# Changing a nanobody against an Erysipelotrichaceae phosphoesterase

The target is a phosphoesterase from Erysipelotrichaceae.

Target sequence: MKIVVISDNHGRVEPLQEILQYHQDADVFIHCGDSELPVEYLSGYVAVRGNNDFYAELPDYRVLDLGEHRILVAHGHRLMFLDNRELLVNKAKSLDCDIVCFGHTHVFESRCIDNIYLVNPGSISRNRDGSAPCYAIITIEGDSIDIERKEYVLGCKF

Starting nanobody, numbered sequentially along the chain: QVQLVETGGGLVQPGGSLRLSCTASGFFFEYAVMNWVRQAPGKGLEWLSLIDVIEDTTSYADSVKGRFTISRDNAKNTLYLQMNSLQPDDTAVYFCARGNNLGGDPQSQYYFHWGQGTQVTVSS

In silico complex, binder last:
């Protein structure tokens, strides 16, 4: 099972469409918020509201049921403080989720806390740590969960 | 293995109605954008409608808006097209397709799984 996770494009449409086209073998496409776009541009994405989303009516979070795994999707702007992830972890536990996809910080993050995988794909437009624009691929094979950072080359067709 | 199987086509008189079904397997149906596309005899592909992920937001081509209704049952992995007020120009092979289409080009750049199609014939 292949899951593509993007976030924080801040009004850029092309990355959303290019990711859908490039990863046609993916099972799910997740957008962790701050698209700053009307909802029609989010077609094909399981999307949530970020702190800069005023045009689309989006929920603050979503739960995806993939059978043996459940994913909490939230932008995270109301569920974290500095480097503390405790609120994210606690919300995931309360919803019986073992994976959390979030955004907001524009910094790629992949770690496991209390057997919950926390995944921030970074920003597909501009990262705050100076790293290249990126996204995440989650690959699930039985009990194995692999999380990979992918660099996004803006405006290049591959 | 991905499979999309359309059923419910047939012969109908002008003004009549048909309901098409498409059964899906081999992917997470509820997290996929699903489409209906048709091909009239000697014509290219025409996108008709989509239903988006989770919220079931729908979109329609102008040629069918108000007459056709897309829906799905995620528990049954089944996509539907209710077609009302059918006219001879609606005669075509109807396909269900998985792909991301923002109500635009039906030329399959975003379509990566297709059914075999079902024939609809509108004739007196």
């Amino acid at each position: 099972m292949k899951i593509v996770v993007i976030s924080d494009n801040h009004g850029r449409v092309e990355p959303l469409q290019e990711i859908l086209q490039y990863h046609q073998d993916a099972d799910v496409f997740i957008h962790c918020g701050d698209s700053e776009l009307p909802v029609e541009y989010l077609s094909g994405y399981v999307a949530v509201r970020g702190n800069n989303d005023f045009y689309a009516e989006l929920p603050d979070y979503r739960v995806l049921d993939l059978g043996e795994h459940r994913i909490l999707v939230a932008h995270g702007h109301r569920l974290m403080f500095l480097d503390n992830r405790e609120l994210l972890v606690n919300k995931a536990k309360s919803l019986d989720c073992d994976i959390v996809c979030f955004g907001h910080t524009h910094v790629f993050e992949s770690r496991c806390i209390d057997n919950i995988y926390l995944v921030n794909p970074g920003s597909i437009s501009r990262n705050r740590d100076g790293s290249a624009p990126c996204y995440a691929i989650i690959t699930i094979e039985g009990d194995s969960i692999d999380i990979e950072r992918k660099e996004y080359v803006l405006g290049c067709k591959f | 293995q991905v499979q999309l199987v359309e059923t419910g086509g047939g012969l109908v008189q002008p003004g009549g109605s048909l309901r098409l079904s498409c059964t899906a397997s081999g992917f997470f149906f509820e997290y996929a954008v699903m489409n209906w596309v048709r091909q009239a005899p000697g014509k290219g592909l025409e996108w008709l409608s989509l239903i988006d992920v989770i919220e079931d937001t729908t979109s329609y081509a102008d040629s069918v808006k108000g007459r056709f209704t897309i829906s799905r049952d995620n528990a049954k992995n089944t996509l539907y097209l209710q077609m009302n007020s059918l006219q001879p120009d609606d005669t075509a092979v109807y396909f269900c397709a998985r792909g991301n289409n923002l109500g635009g080009d039906p030329q399959s750049q975003y379509y990566f799984h297709w059914g075999q199609g079902t024939q609809v014939t509108v004739s007196s």

All structures and outcomes here are a model's predictions, plausible but untested by experiment.

## F to L at position 28, Y to F at 31 and 110

What comes of trimming three aromatic side chains in CDR1 and CDR3?

The modelled interface improves, and all three changes carry forward. Binder F31 gives up a hydrogen bond to target D65's backbone but adds target V46 to its contacts with V28, L64 and L66, a nonpolar patch that plausibly suits phenylalanine. Binder L28 keeps target M1 and D27 but loses L66, while binder F110 gains target Q21. No single change can be credited.

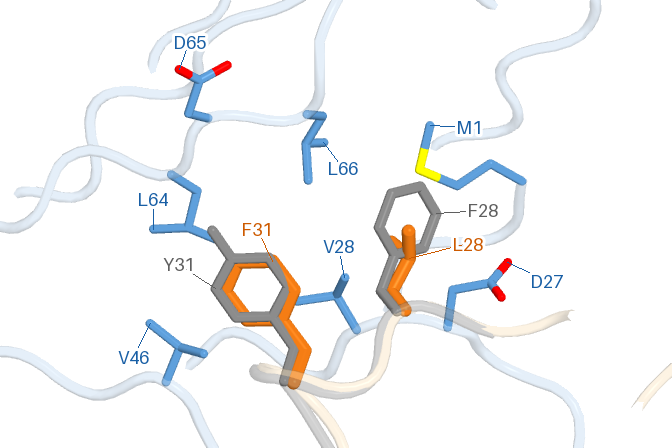
Y to F at position 31 and F to L at 28, old side chains gray and new orange, with target M1, V28 and L66 in blue. Here and below, any dashes link polar atoms that lie close in one sampled model; only those that persist from model to model count as bonds in the text.

## D to N at position 52, V to Q at 53, F to L at 112

How do two CDR2 amides and a CDR3 leucine fare?

The variant is far less likely to bind, by the model, which cannot place it reliably. Binder D52 had hydrogen-bonded to target S43 and G44's backbone, binder V53 lay against target G44 and Y45, and binder F112 against target Q24. Disturbing any of these could be responsible.

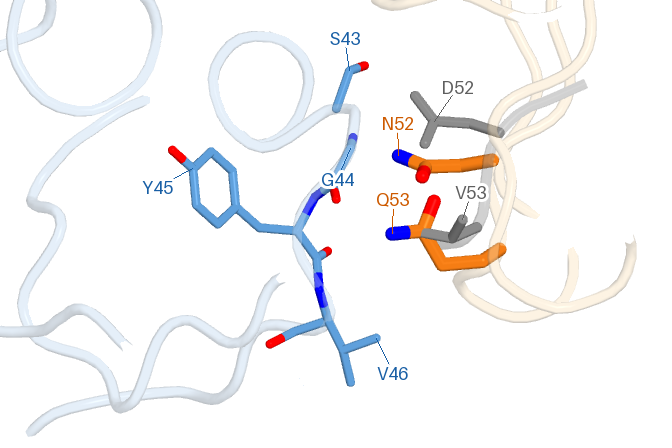
V to Q at position 53 and D to N at 52, with target S43 to V46.

## R to N at position 98, N to S at 101, L to I at 102

What do these CDR3 changes do?

They are expected to reduce affinity. Binder S101 and I102 preserve the contacts with target S43 and Q17, but binder N98 loses arginine's hydrogen bond to target A26's backbone. Its shorter reach is a plausible cause, though not isolated.

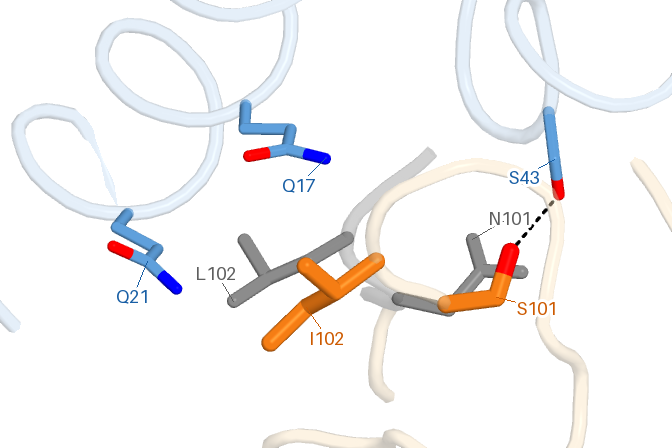
L to I at position 102 and N to S at 101, with target Q17, Q21 and S43.

## V to E at position 53, G to L at 103, F to L at 112

What if CDR2 gains a charge and CDR3 two leucines?

The modelled interface deteriorates sharply, leaving no dependable pose. A carboxylate may be ill suited to valine's place against target G44 and Y45. However, the leucine at binder position 112 recurs, and the other adds bulk near target Q17, E40 and Y41.

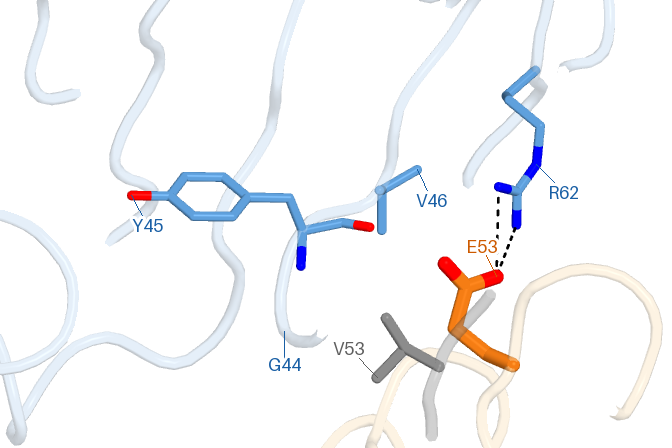
V to E at position 53, with target G44, Y45, V46 and R62.

## D to N at position 52, N to V at 100, F to L at 112

How do two earlier changes behave alongside a CDR3 valine?

Binding becomes far less likely, by the model, and the placement is uncertain. The original residues touched target S43 and G44, L20, and Q24 respectively. Binder N52 and L112 both draw suspicion by recurring, but neither is tested alone.

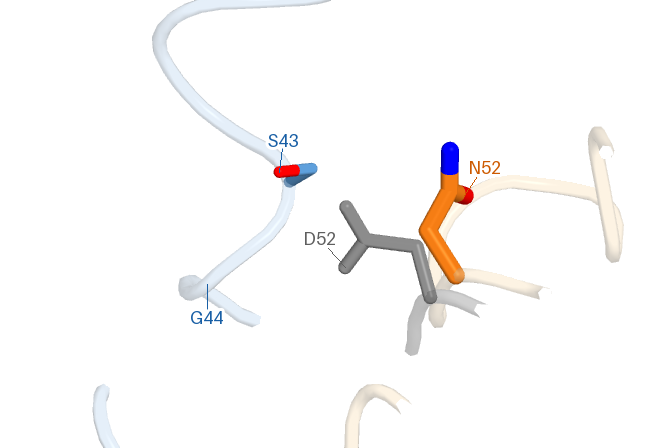
D to N at position 52, with target S43 and G44.

## G to Y at position 103, G to F at 104, F to T at 112

What happens when CDR3 gains two rings and sheds another?

Predicted affinity stays about level, and the changes are not kept. Binder Y103 rests against target Q17 and hydrogen-bonds to it through its own backbone, while binder T112 still meets target Q24. Binder F104 trades a backbone hydrogen bond with target E40 for packing against E40 and Y41, and binder N101 loses its bond to target S43. Gains and losses may cancel.

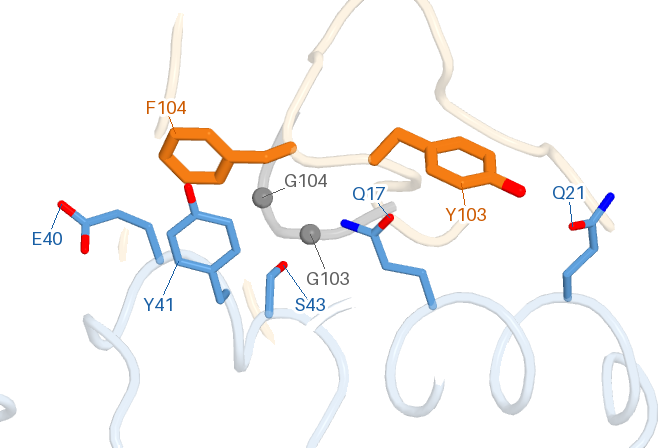
G to F at position 104 and G to Y at 103, with target Q17, E40 and Y41.

## E to D at position 55

Does the length of this CDR2 acid matter?

Shortening it is expected to enhance affinity, and D55 joins the best design so far. Either acid forms a salt bridge with target R62, so the contacts do not explain the gain.

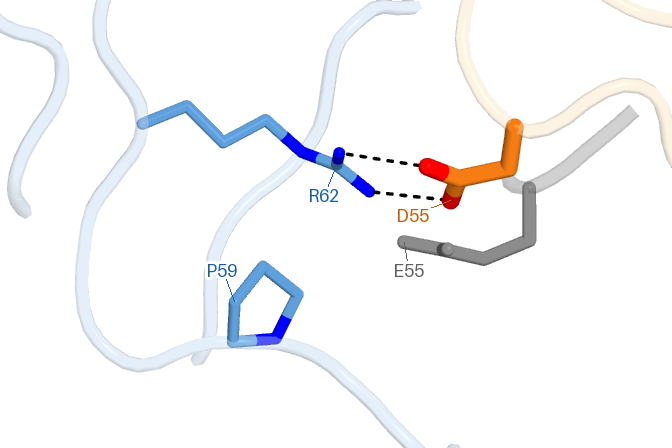
E to D at position 55, with target P59 and R62.

## N to V at position 100

What does this CDR3 valine do alone?

The modelled interface holds about steady, and the change is set aside. Valine sits against target L20 as asparagine did, while binder F110 loses touch with that leucine.

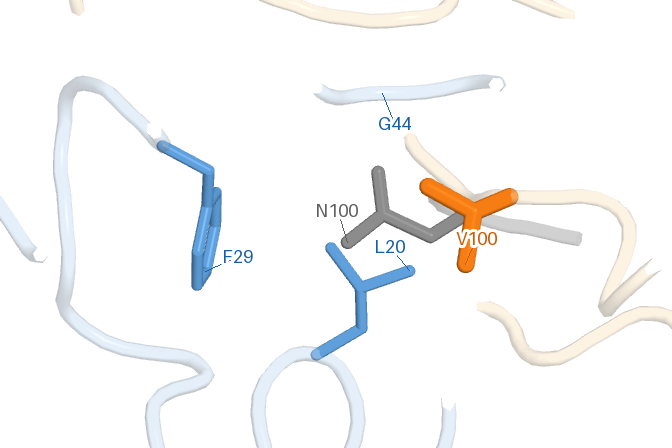
N to V at position 100, with target L20, F29 and G44.

## G to F at position 103

And a single new ring in CDR3?

The variant is about as likely to bind, by the model, so glycine stays. The ring lies against target V13 and Q17, but the binder backbone's hydrogen bond to Q17 disappears, perhaps an even exchange.

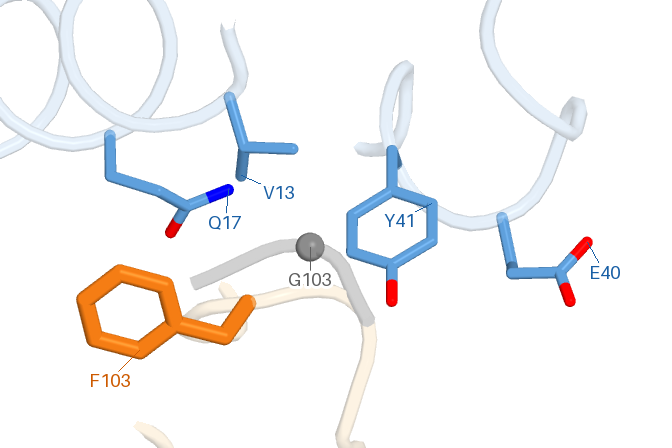
G to F at position 103, with target V13 and Q17.

## F to M at position 31

How does a flexible chain compare with a ring in CDR1?

It is expected to reduce affinity. Methionine retains target V28 but loses V46, L64 and L66, and binder L28 parts from target D27. A broad ring apparently spans this hydrophobic patch better.

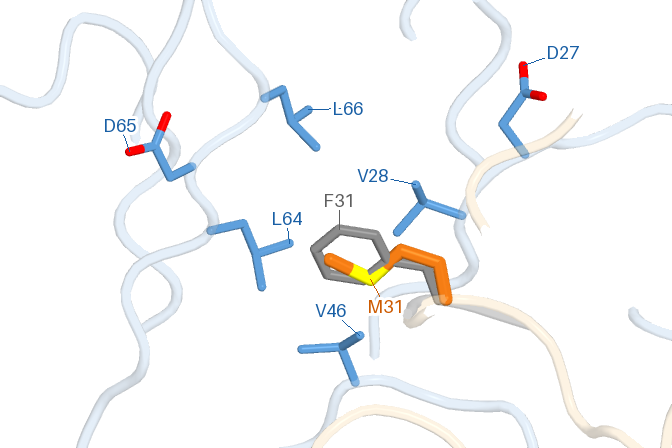
F to M at position 31, with target V28, V46, L64 and L66.

## L to D at position 28, N to W at 101, Y to F at 111

What follows from a CDR1 acid and two aromatic changes in CDR3?

The modelled interface deteriorates greatly, with no trustworthy pose. Binder D28 could repel target D27, and tryptophan may not fit where binder N101 hydrogen-bonded to target S43. Binder Y111 had no consistent contact. The trial cannot separate these effects.

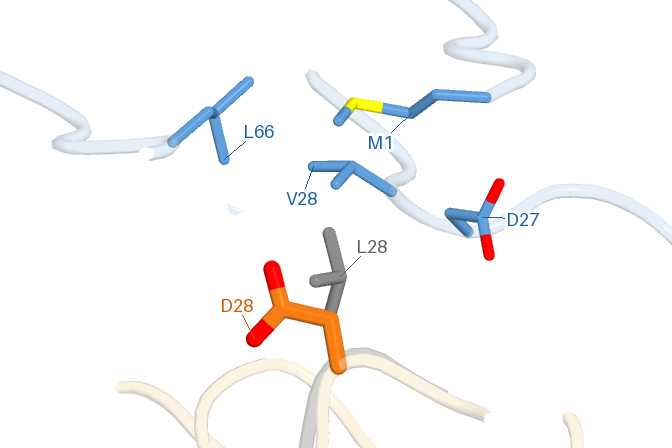
L to D at position 28, overlaid on the earlier design's pose, with target M1 and D27.

## L to Y at position 28, F to M at 31, N to T at 101

Does methionine behave differently in this company?

This variant is less likely to bind, by the model, than the best design so far. Binder M31 again reaches only target V28, which may suffice to explain the result. Binder Y28 keeps target M1 and D27, while binder T101 touches target S43 without the former hydrogen bond.

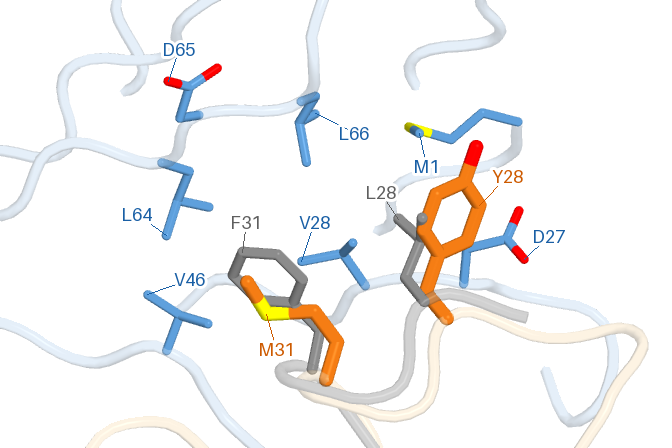
F to M at position 31 and L to Y at 28, with target M1, D27 and V28.

## F to Y at position 31, V to E at 53, R to N at 98

What results from one change in each CDR?

Together they are expected to reduce affinity severely, and no convincing pose emerges. Binder Y31 was accommodated at the start. Suspicion therefore falls more on the new charge near target G44 and the removal of the arginine that bonded to target A26.

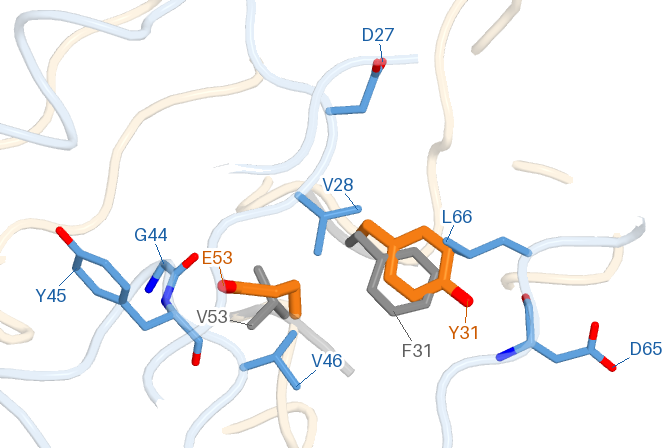
F to Y at position 31 and V to E at 53, overlaid on the earlier design's pose, with target V28 and G44.

## F to V at position 31, V to I at 53, I to Q at 54

How does reshaping three hydrophobic side chains in CDR1 and CDR2 turn out?

The modelled interface deteriorates badly. Binder V31 no longer reaches target L64 or L66. Binder I53 shifts to target Y45 and V46, and binder Q54 hydrogen-bonds to target R62 and Y45's backbone. Elsewhere, the salt bridge to target R62, the bond to A26 and the contact with D27 vanish. The new hydrogen bonds apparently cannot repay these losses.

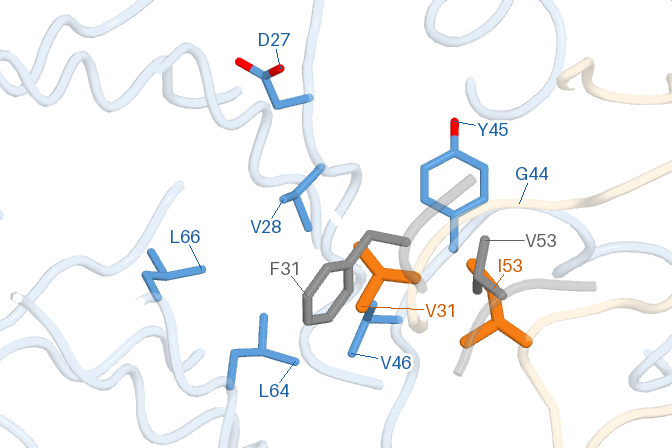
F to V at position 31 and V to I at 53, with target V28, Y45 and V46.

## L to P at position 28, N to P at 101, Q to H at 107

What do prolines in CDR1 and CDR3 do, together with a histidine?

Binding is less likely, by the model. Binder P28 loses target M1, and binder P101, lacking a polar side chain, touches target S43 without a hydrogen bond. Binder position 107 makes no lasting contact either way.

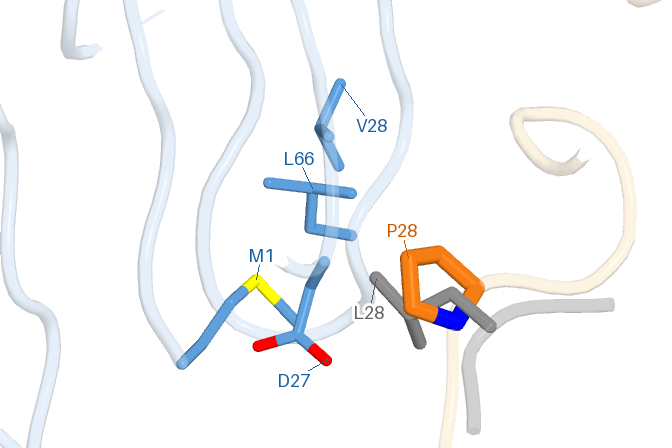
L to P at position 28, with target M1 and D27.

## V to S at position 53, N to D at 101, G to Y at 103

What about a CDR2 serine with an acid and a ring in CDR3?

These changes are expected to reduce affinity greatly, and the model settles on no pose. Binder Y103 appeared in a neutral trial, so likelier causes are serine replacing valine against target G44, or the new charge beside target S43.

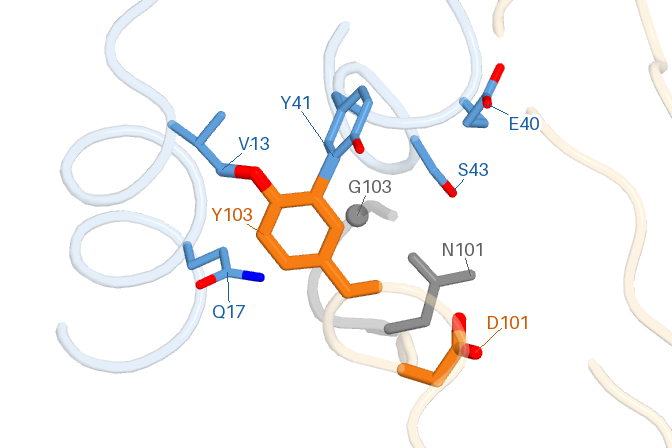
G to Y at position 103 and N to D at 101, with target Q17 and S43.

## D to E at position 52, I to M at 54, N to V at 100

How do two longer CDR2 side chains combine with the CDR3 valine?

The modelled interface improves, and all three changes are kept. Binder E52 preserves the hydrogen bonds to target S43 and G44, while binder M54 extends from target V46 to R62. The salt bridge to R62 passes from binder D55 to D56, and binder F31 and F110 lose target V46 and L20 respectively. Binder V100, still against target L20, was neutral alone, so the gain probably involves CDR2.

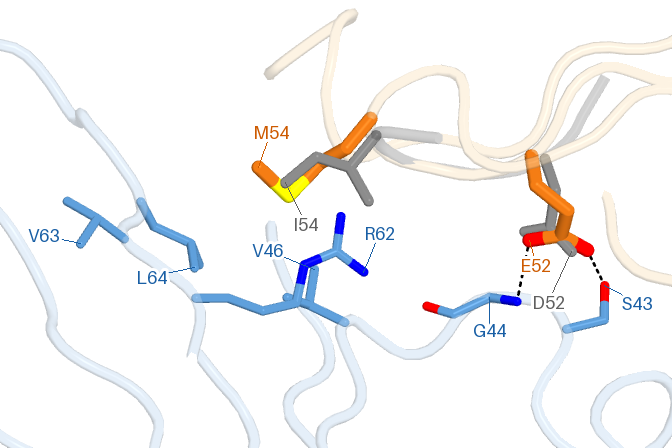
D to E at position 52 and I to M at 54, with target S43, G44, V46 and R62.

## V to L at position 53, F to N at 110, F to M at 112

What if CDR2 gains a little bulk while CDR3 sheds two rings?

The variant is less likely to bind, by the model. Binder L53 adds target Y45 and binder M112 adds target F29, but binder N110 only grazes target Q21 and Q24. The hydrogen bond to target G44 and the salt bridge to R62 also go, possibly outweighing the added packing.

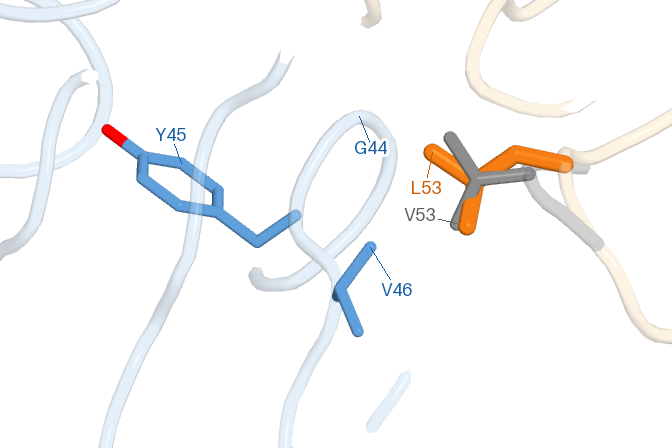
V to L at position 53, with target G44, Y45 and V46.

## What this target wants from a binder

The best design overall comes from the seventeenth trial and is far more likely to bind, by the model, than the starting nanobody. Its new residues are L28, F31, E52, M54, D55, V100 and F110.

Final sequence: QVQLVETGGGLVQPGGSLRLSCTASGFLFEFAVMNWVRQAPGKGLEWLSLIEVMDDTTSYADSVKGRFTISRDNAKNTLYLQMNSLQPDDTAVYFCARGVNLGGDPQSQFYFHWGQGTQVTVSS

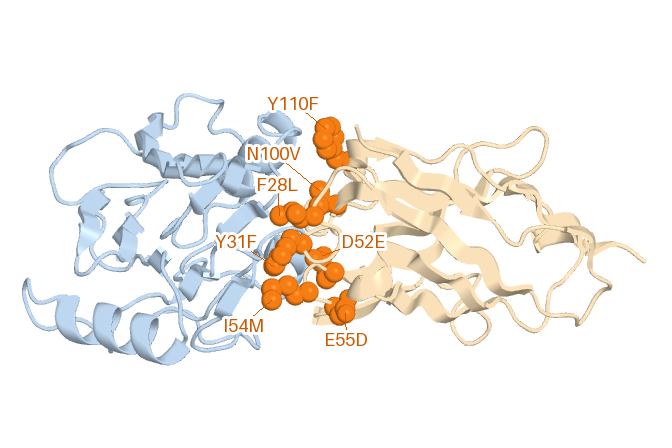
The final complex, target pale blue and binder pale orange, with side chains that differ from the start as orange spheres.

In CDR1, the predictions favor phenylalanine at position 31 across target V28, L64 and L66, with leucine at 28 against target M1 and D27.

In CDR2, they favor an acid at 52 bonding to target S43 and G44, valine at 53, and a hydrophobic residue at 54 beside target V46. Aspartates at 55 and 56 offer target R62 a partner.

In CDR3, they favor arginine at 98 reaching target A26's backbone, and rings at 110 and 112 along target Q21 and Q24. Binder positions 100 and 103 are more permissive.

The clearest thing to avoid is giving up the ring at binder position 31. Evidence from combined changes also argues against aspartate or proline at 28, asparagine at 52, polar residues at 53, replacing R98 or N101, and leucine at 112.